Minibinder variants against phage tail protein E

The surface that this binder covers on phage tail protein E, from Pasteurellaceae, is mostly helical, with a few adjoining loop residues. It combines nonpolar side chains with a stretch rich in arginine and lysine and with several acidic residues.

The target sequence, which may be one domain of the protein: MSDVIVALYFPIQDGEGKTITELKIRRPKAKDIRKMKGSTDIEQSISLLSIVTGLVPEDLDELDIADFKRAAEVVEKMQKGKLN

The starting design, a minibinder of 94 residues: SEEERRAAREILRLLIEAGRLLRRYREEGVGREEARRVLRRVALAMDEEFGVDFEEEAEDPDMTLEEAEELYEAMVRYFVLMVRVRREFYGEDQ

Predicted structure:
């Protein structure tokens, strides 16, 4: 299954000063859920998104809430068959 | 939506059954295949509803009881997160 691209309405900067304009999200697996960290729903969502995008949580913390919500929806909707 | 709520209730039902069967297997040493069958059903339902791949581990013929318990815990953890995300981003839904 191919990764899903989420274009950001509000680009962010990585730690090297490069502009991130999109998230490339892969489908989560059981091992990803076991690695997920955080005591709150938001922290856990950022952690999972970090794992499936390869971006560090500190960069993802800069996401506009609208872009974060859209990314969360993509992860939720990565059902087999729906992404074709 | 009603379809989403129905699917979430079915997943919850299967998770409760899986937990019961795993506890029985741990305590009594019986029901291994029944527990594994329900875990595979949970994996399929969660893939369908949430797009997560629990199937690779659920289909492992050499899965130990400890591995089954770890998979179950990941399933519960993710189910809870996804229900809460839906409630938080979509309002007062179940």
């Amino acid at each position: 299954m191919s990764d899903v691209i989420v274009a950001l309405y509000f680009p962010i900067q990585d730690g090297e000063g490069k502009t991130i304009t999109e998230l490339k999200i892969r489908r989560p697996k059981a091992k990803d859920i076991r690695k997920m960290k955080g005591s709150t729903d938001i922290e856990q969502s950022i952690s999972l998104l970090s794992i499936v995008t390869g971006l560090v949580p500190e960069d993802l913390d800069e996401l506009d809430i609208a872009d974060f919500k859209r990314a969360a929806e993509v992860v939720e909707k990565m059902q087999k068959g729906k992404l074709n | 939506s009603e379809e989403e709520r129905r699917a979430a209730r079915e997943i919850l039902r299967l998770l409760i059954e899986a937990g019961r069967l795993l506890r029985r297997y741990r305590e009594e040493g019986v029901g291994r295949e029944e527990a594994r069958r329900v875990l595979r059903r949970v994996a399929l339902a969660m893939d369908e509803e949430f797009g997560v791949d629990f199937e690779e581990e659920a289909e492992d013929p050499d899965m130990t009881l400890e591995e089954a318990e770890e998979l179950y815990e990941a399933m519960v953890r993710y189910f809870v997160l996804m229900v809460r995300v839906r409630r938080e981003f979509y309002g007062e839904d179940q």

All structures here are computer models, and every effect on binding is predicted from them rather than measured. The binder meets the target mainly through helix 4 and a segment running from the end of helix 2, through a loop, into helix 3. Each variant is made from and compared with the working design, the best so far, which is initially the starting design. Mutations are always in the binder.

F89A, in helix 4, is predicted to weaken binding. The phenylalanine rests against target F68, K69 and A72 and has a backbone hydrogen bond to K69. With alanine, the binder cannot be placed reliably, probably because a methyl group covers much less of this patch than a ring does.

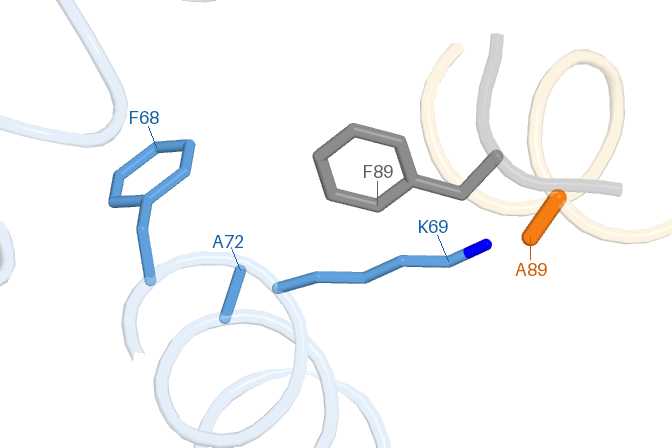
F89A beside target F68, K69 and A72, with the old side chain in gray, the new one in orange and target residues in blue. These views use one predicted model apiece and draw its polar contacts as dashes; the text counts only contacts that most of the models share.

Y78W, also in helix 4, scores far below the working design. The tyrosine lies against the nonpolar target residues I33 and L48, and the tryptophan variant has no dependable modelled position. The larger double ring may not fit the available space.

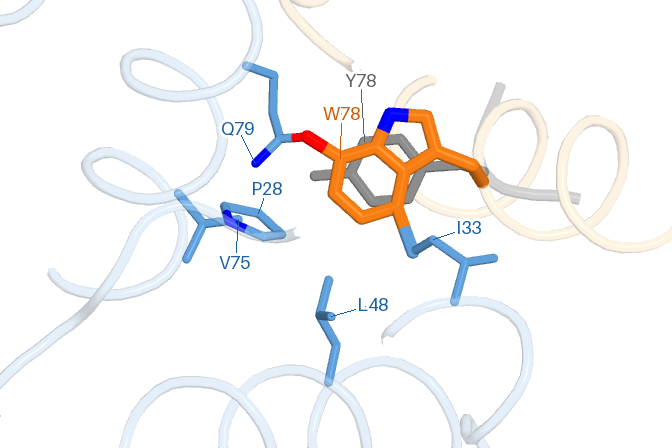
Y78W with target P28, I33, L48, V75 and Q79.

Combining G51Y in the loop with R86N in helix 4 gives a poorer predicted binder. G51 has a backbone hydrogen bond to target R27, and R86 forms a salt bridge with target E76. The new complex is uncertain. Tyrosine could crowd the loop and asparagine lacks the positive charge, so either may be responsible.

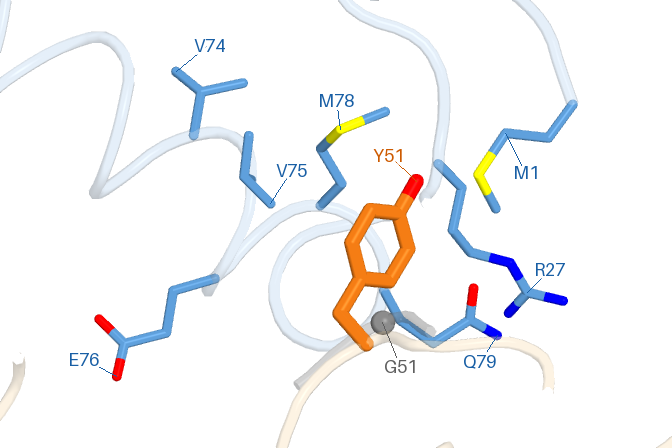
G51Y near target R27, V75, E76, M78 and Q79.

For A74D, in helix 4, the predicted effect is strongly negative. The alanine's methyl group touches target I33, whereas the variant finds no convincing fit. A likely reason is the cost of pulling a charged carboxylate out of water and setting it against a hydrocarbon side chain.

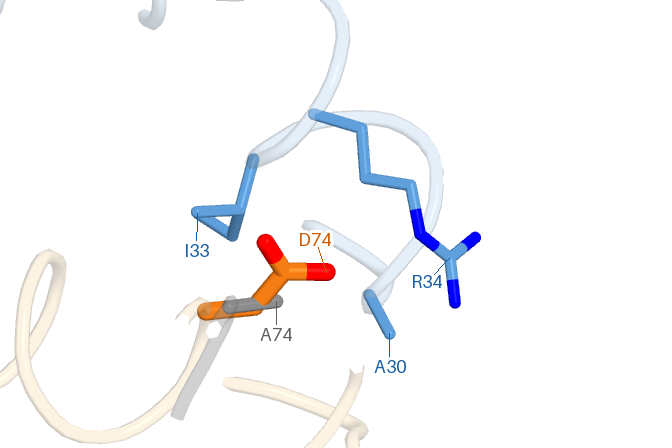
A74D with target A30, I33 and R34.

The helix 4 pair L81K and Y90K is heavily disfavored by the calculation. L81 nestles among target M36, D41 and Q44, and Y90 leans on target E73. Lysines might seem suited to those acidic neighbors, but no trustworthy arrangement emerges. Lost packing at either position may outweigh any charge attraction.

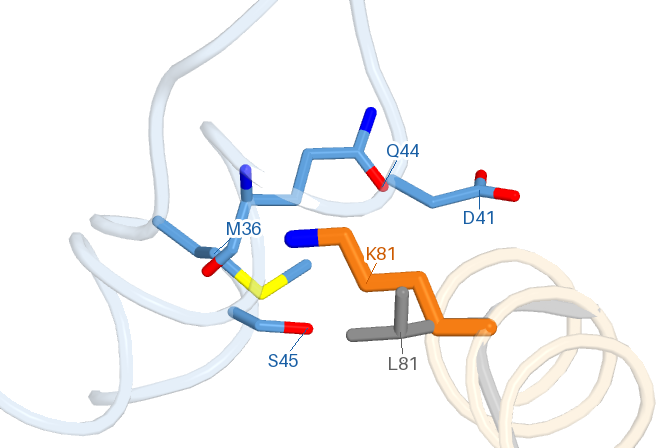
L81K, overlaid on the earlier design's pose, with target M36, D41, Q44 and S45.

F50I and G51P, where helix 2 runs into the loop, are predicted to weaken binding greatly. F50 only grazes target V75, E76, M78 and Q79, while the G51 backbone bonds to target R27. The variant's contacts are unresolved. Proline restricts the backbone and could distort the loop, though F50I may contribute too.

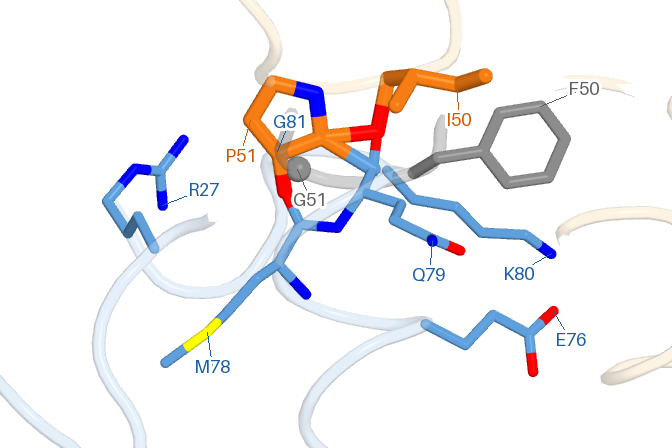
G51P and F50I near target R27, E76, M78, Q79 and K80.

With F54I in the loop and R77Y in helix 4, the variant is a much poorer predicted binder. F54 sits against target A30 and I33, and binder R77 hydrogen-bonds to the backbone of target I33 and M36. Placement becomes unreliable, perhaps because isoleucine cannot replace the flat ring or because tyrosine cannot reproduce those bonds.

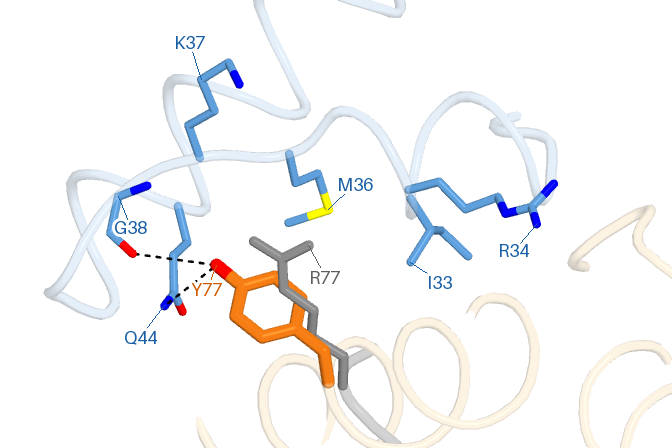
R77Y with target I33, R34, M36, K37 and Q44.

E70V with Y78F, both in helix 4, has a large negative predicted effect. E70 makes only marginal contact with target R34, and Y78 covers target I33 and L48. The variant yields no reliable contacts to explain this. Losing the tyrosine hydroxyl could matter, as could putting a branched valine in a helix.

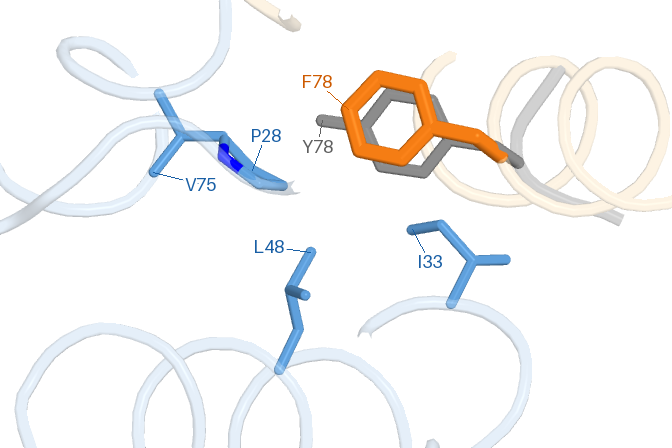
Y78F among target P28, I33, L48 and V75.

R77K with Y90F, both in helix 4, scores above the working design. Lysine keeps the hydrogen bonds to the backbone of target I33 and M36 and also lies snugly against both residues. Phenylalanine contacts target E73 as tyrosine did. Elsewhere, binder D53 gains packing and a salt bridge with target R27, while binder G51 loses its bond to R27 and binder V52 its contact with target K29. The lysine's closer fit may help, but neither mutation is tested alone. Both are carried forward.

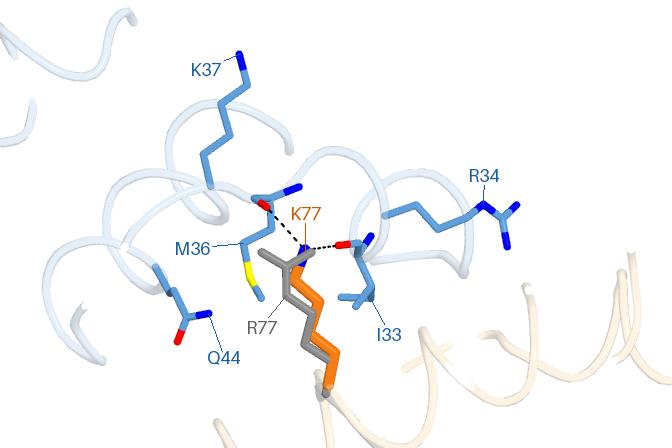
R77K with target I33, R34, M36, K37 and Q44.

The calculation strongly disfavors E49L, in helix 2. In the working design this glutamate only brushes target E76 and Q79, and the leucine variant has no settled position. Such light contacts do not explain so large an effect.

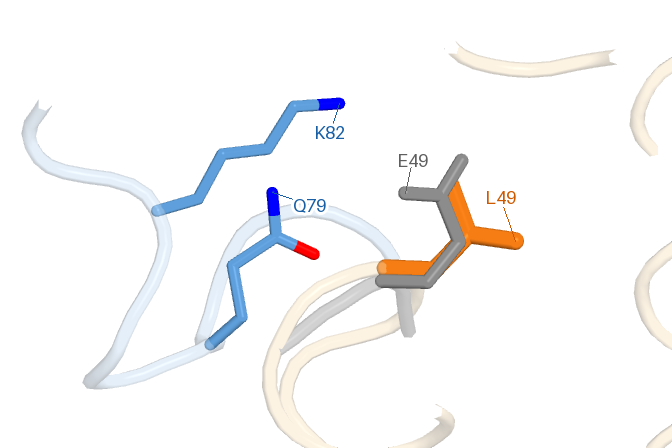
E49L, overlaid on the earlier design's pose, near target Q79 and K82.

F89N, in helix 4, makes a poorer predicted binder. The ring presses against target F68 and K69, whereas asparagine merely skims target K69, E73 and E76. Binder D53 also loses its packing against target R27. Together with F89A, this suggests that the position needs a large nonpolar side chain.

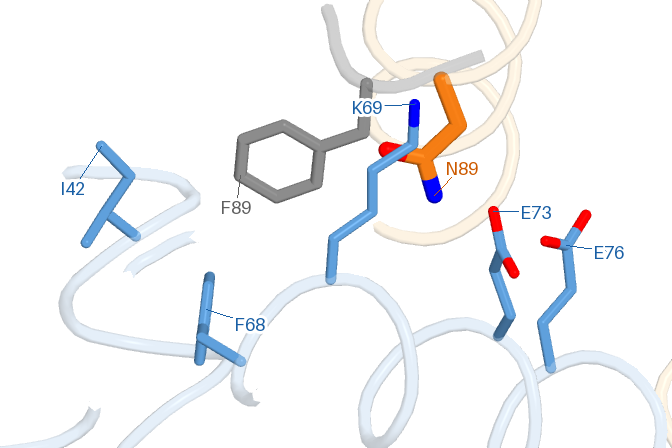
F89N with target I42, F68, K69, E73 and E76.

D47G, in helix 2, is predicted to weaken binding sharply. The aspartate forms a salt bridge with target R27, and without it the modelled complex is doubtful. Glycine removes the charge partner and may also loosen the helix.

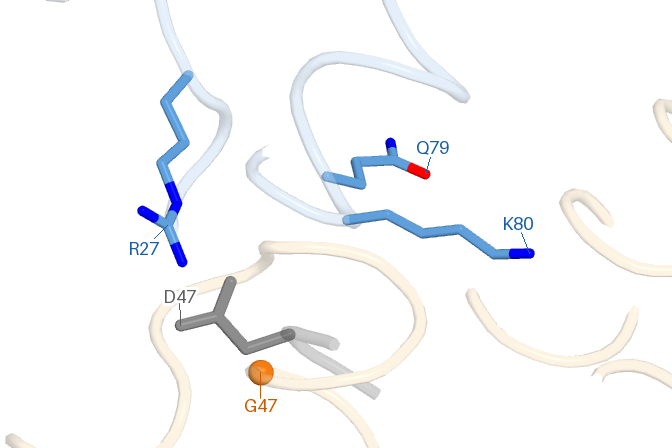
D47G beside target R27, Q79 and K80.

D53Q in the loop, together with E88N in helix 4, scores far below the working design. D53 contacts target R27 and K29, forms a salt bridge with R27, and bonds backbone to backbone with target P28 and A30. E88 sits near the like charge of target D41. The variant cannot be positioned with confidence. Since E88N should ease repulsion, D53Q is the likelier cause, although it is not isolated.

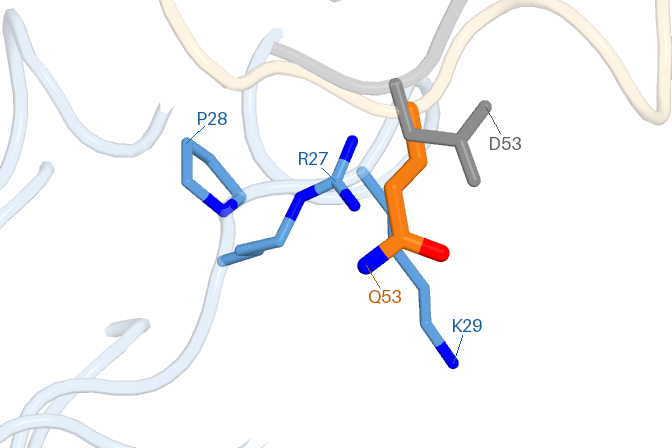
D53Q with target R27, P28 and K29.

For K77S and L81F, in helix 4, the predicted effect is negative. Serine makes no lasting contact, giving up the lysine's packing and hydrogen bonds at target I33 and M36. Phenylalanine keeps the leucine's contacts with target M36 and Q44 but trades D41 for S45. Binder Y78 and F90 newly reach target M36 and E76, respectively, while binder F89 loses target K69. The missing lysine contacts are a plausible cause, but L81F may share the cost.

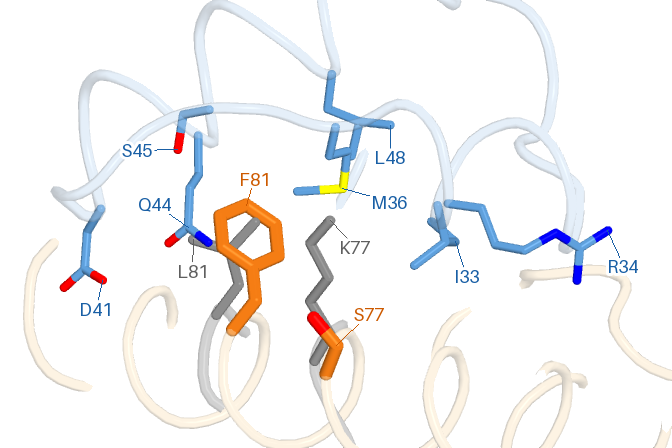
L81F and K77S with target I33, M36, D41, Q44 and S45.

E70K and E88R, in helix 4, are together favored by the calculation. Position 70 stays at the fringe of target R34. Arginine at 88 replaces a like-charge encounter with a salt bridge to target D41 and lies along both D41 and I42. Binder F89 gains contact with target I65, while binder D53 loses its salt bridge to target R27. The contacts point to the charge reversal at 88, without separating it from E70K. Both mutations join the working design.

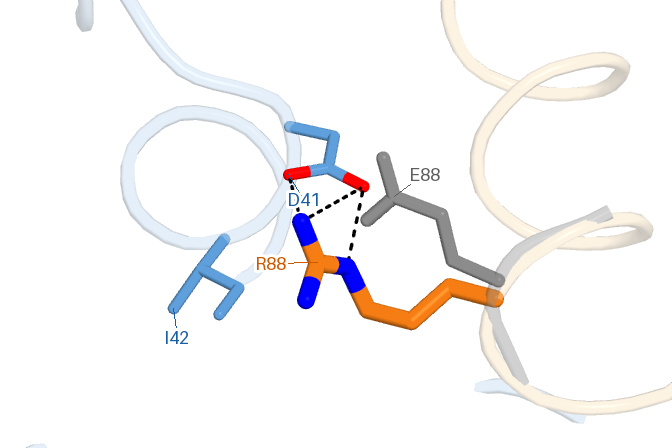
E88R beside target D41 and I42.

F54N, in the loop, gives a far poorer predicted binder. The ring covers target A30 and I33, and with asparagine no credible complex is modelled. A small polar amide probably suits this nonpolar spot badly, in keeping with the earlier variant that removed the same ring.

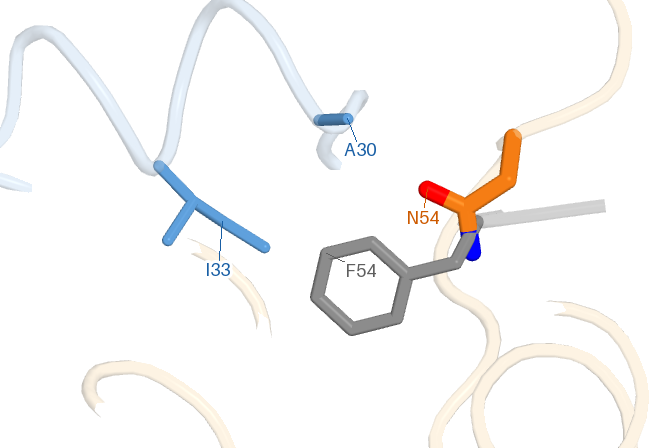
F54N with target A30 and I33.

E4R, in helix 1, is predicted to strengthen binding. The glutamate forms a salt bridge with the target's K77, and arginine pairs with the neighboring target E76 instead. Binder D47 gains a hydrogen bond to the backbone of target K80, and binder V52 a backbone hydrogen bond to target R27, while binder R86 loses its packing against E76. The new pairing may let the binder seat more favorably. E4R is kept.

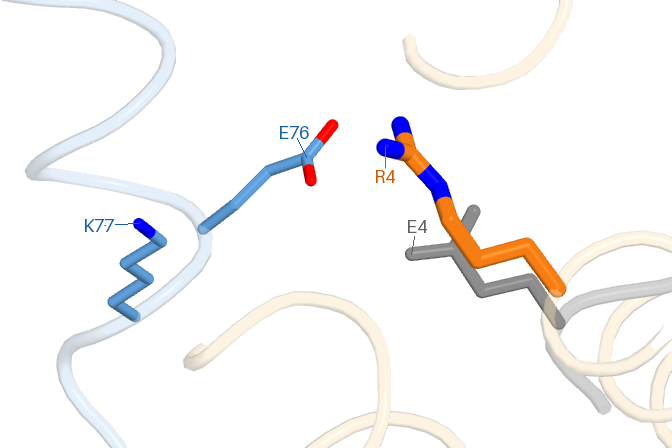
E4R with target E76 and K77.

E57P in helix 3, with L71A in helix 4, is strongly disfavored by the calculation. E57 touches target A30 and forms a salt bridge with target R34, while L71 hardly reaches either. The variant's placement is uncertain. Proline removes the charge and may disrupt the helix, and the smaller alanine could loosen the binder's own packing.

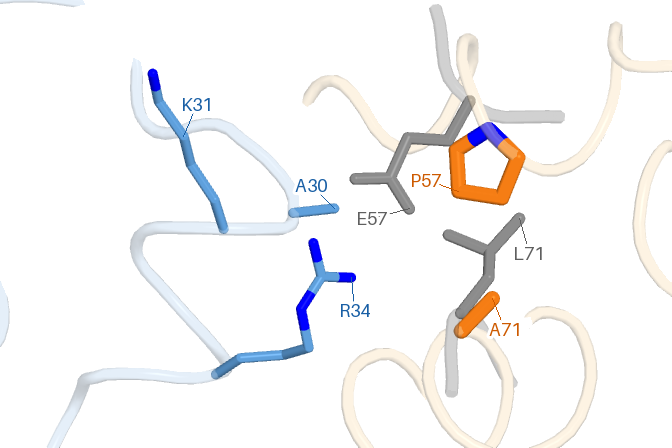
E57P and L71A near target A30, K31 and R34.

The best design overall carries E4R, E70K, R77K, E88R and Y90F. It scores far above the starting design, and its interface is predicted with confidence.

Its sequence: SEERRRAAREILRLLIEAGRLLRRYREEGVGREEARRVLRRVALAMDEEFGVDFEEEAEDPDMTLEEAEKLYEAMVKYFVLMVRVRRRFFGEDQ

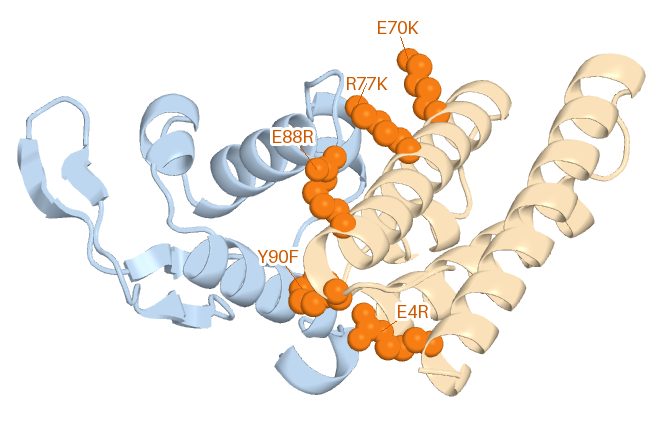
The whole final complex, with the target in pale blue, the binder in pale orange and side chains that differ from the start as orange spheres.

Against this target, the predictions favor a closely fitted, largely nonpolar face. Binder F54, a small A74 and a tyrosine at 78 gather around target I33, binder L81 meets target M36, and a large ring at 89 covers target I42, I65, F68 and K69. At binder position 77, lysine or arginine reaches the target backbone, and at 90 an aromatic ring serves without a hydroxyl.

Around that face, the predictions favor complementary charges. Acidic binder residues meet the target's basic stretch: in the final model, D47 and D53 pair with R27, E56 with K29, and E57 with R34. Binder arginines meet the target's acids, with R88 at D41 and both R4 and R86 at E76.

The calculations argue against shrinking the rings at binder positions 54 and 89, enlarging the one at 78, putting an acid at 74, or replacing D47 with glycine or E49 with leucine. Prolines at 51 and 57 also look best avoided, though that evidence comes only from paired mutations.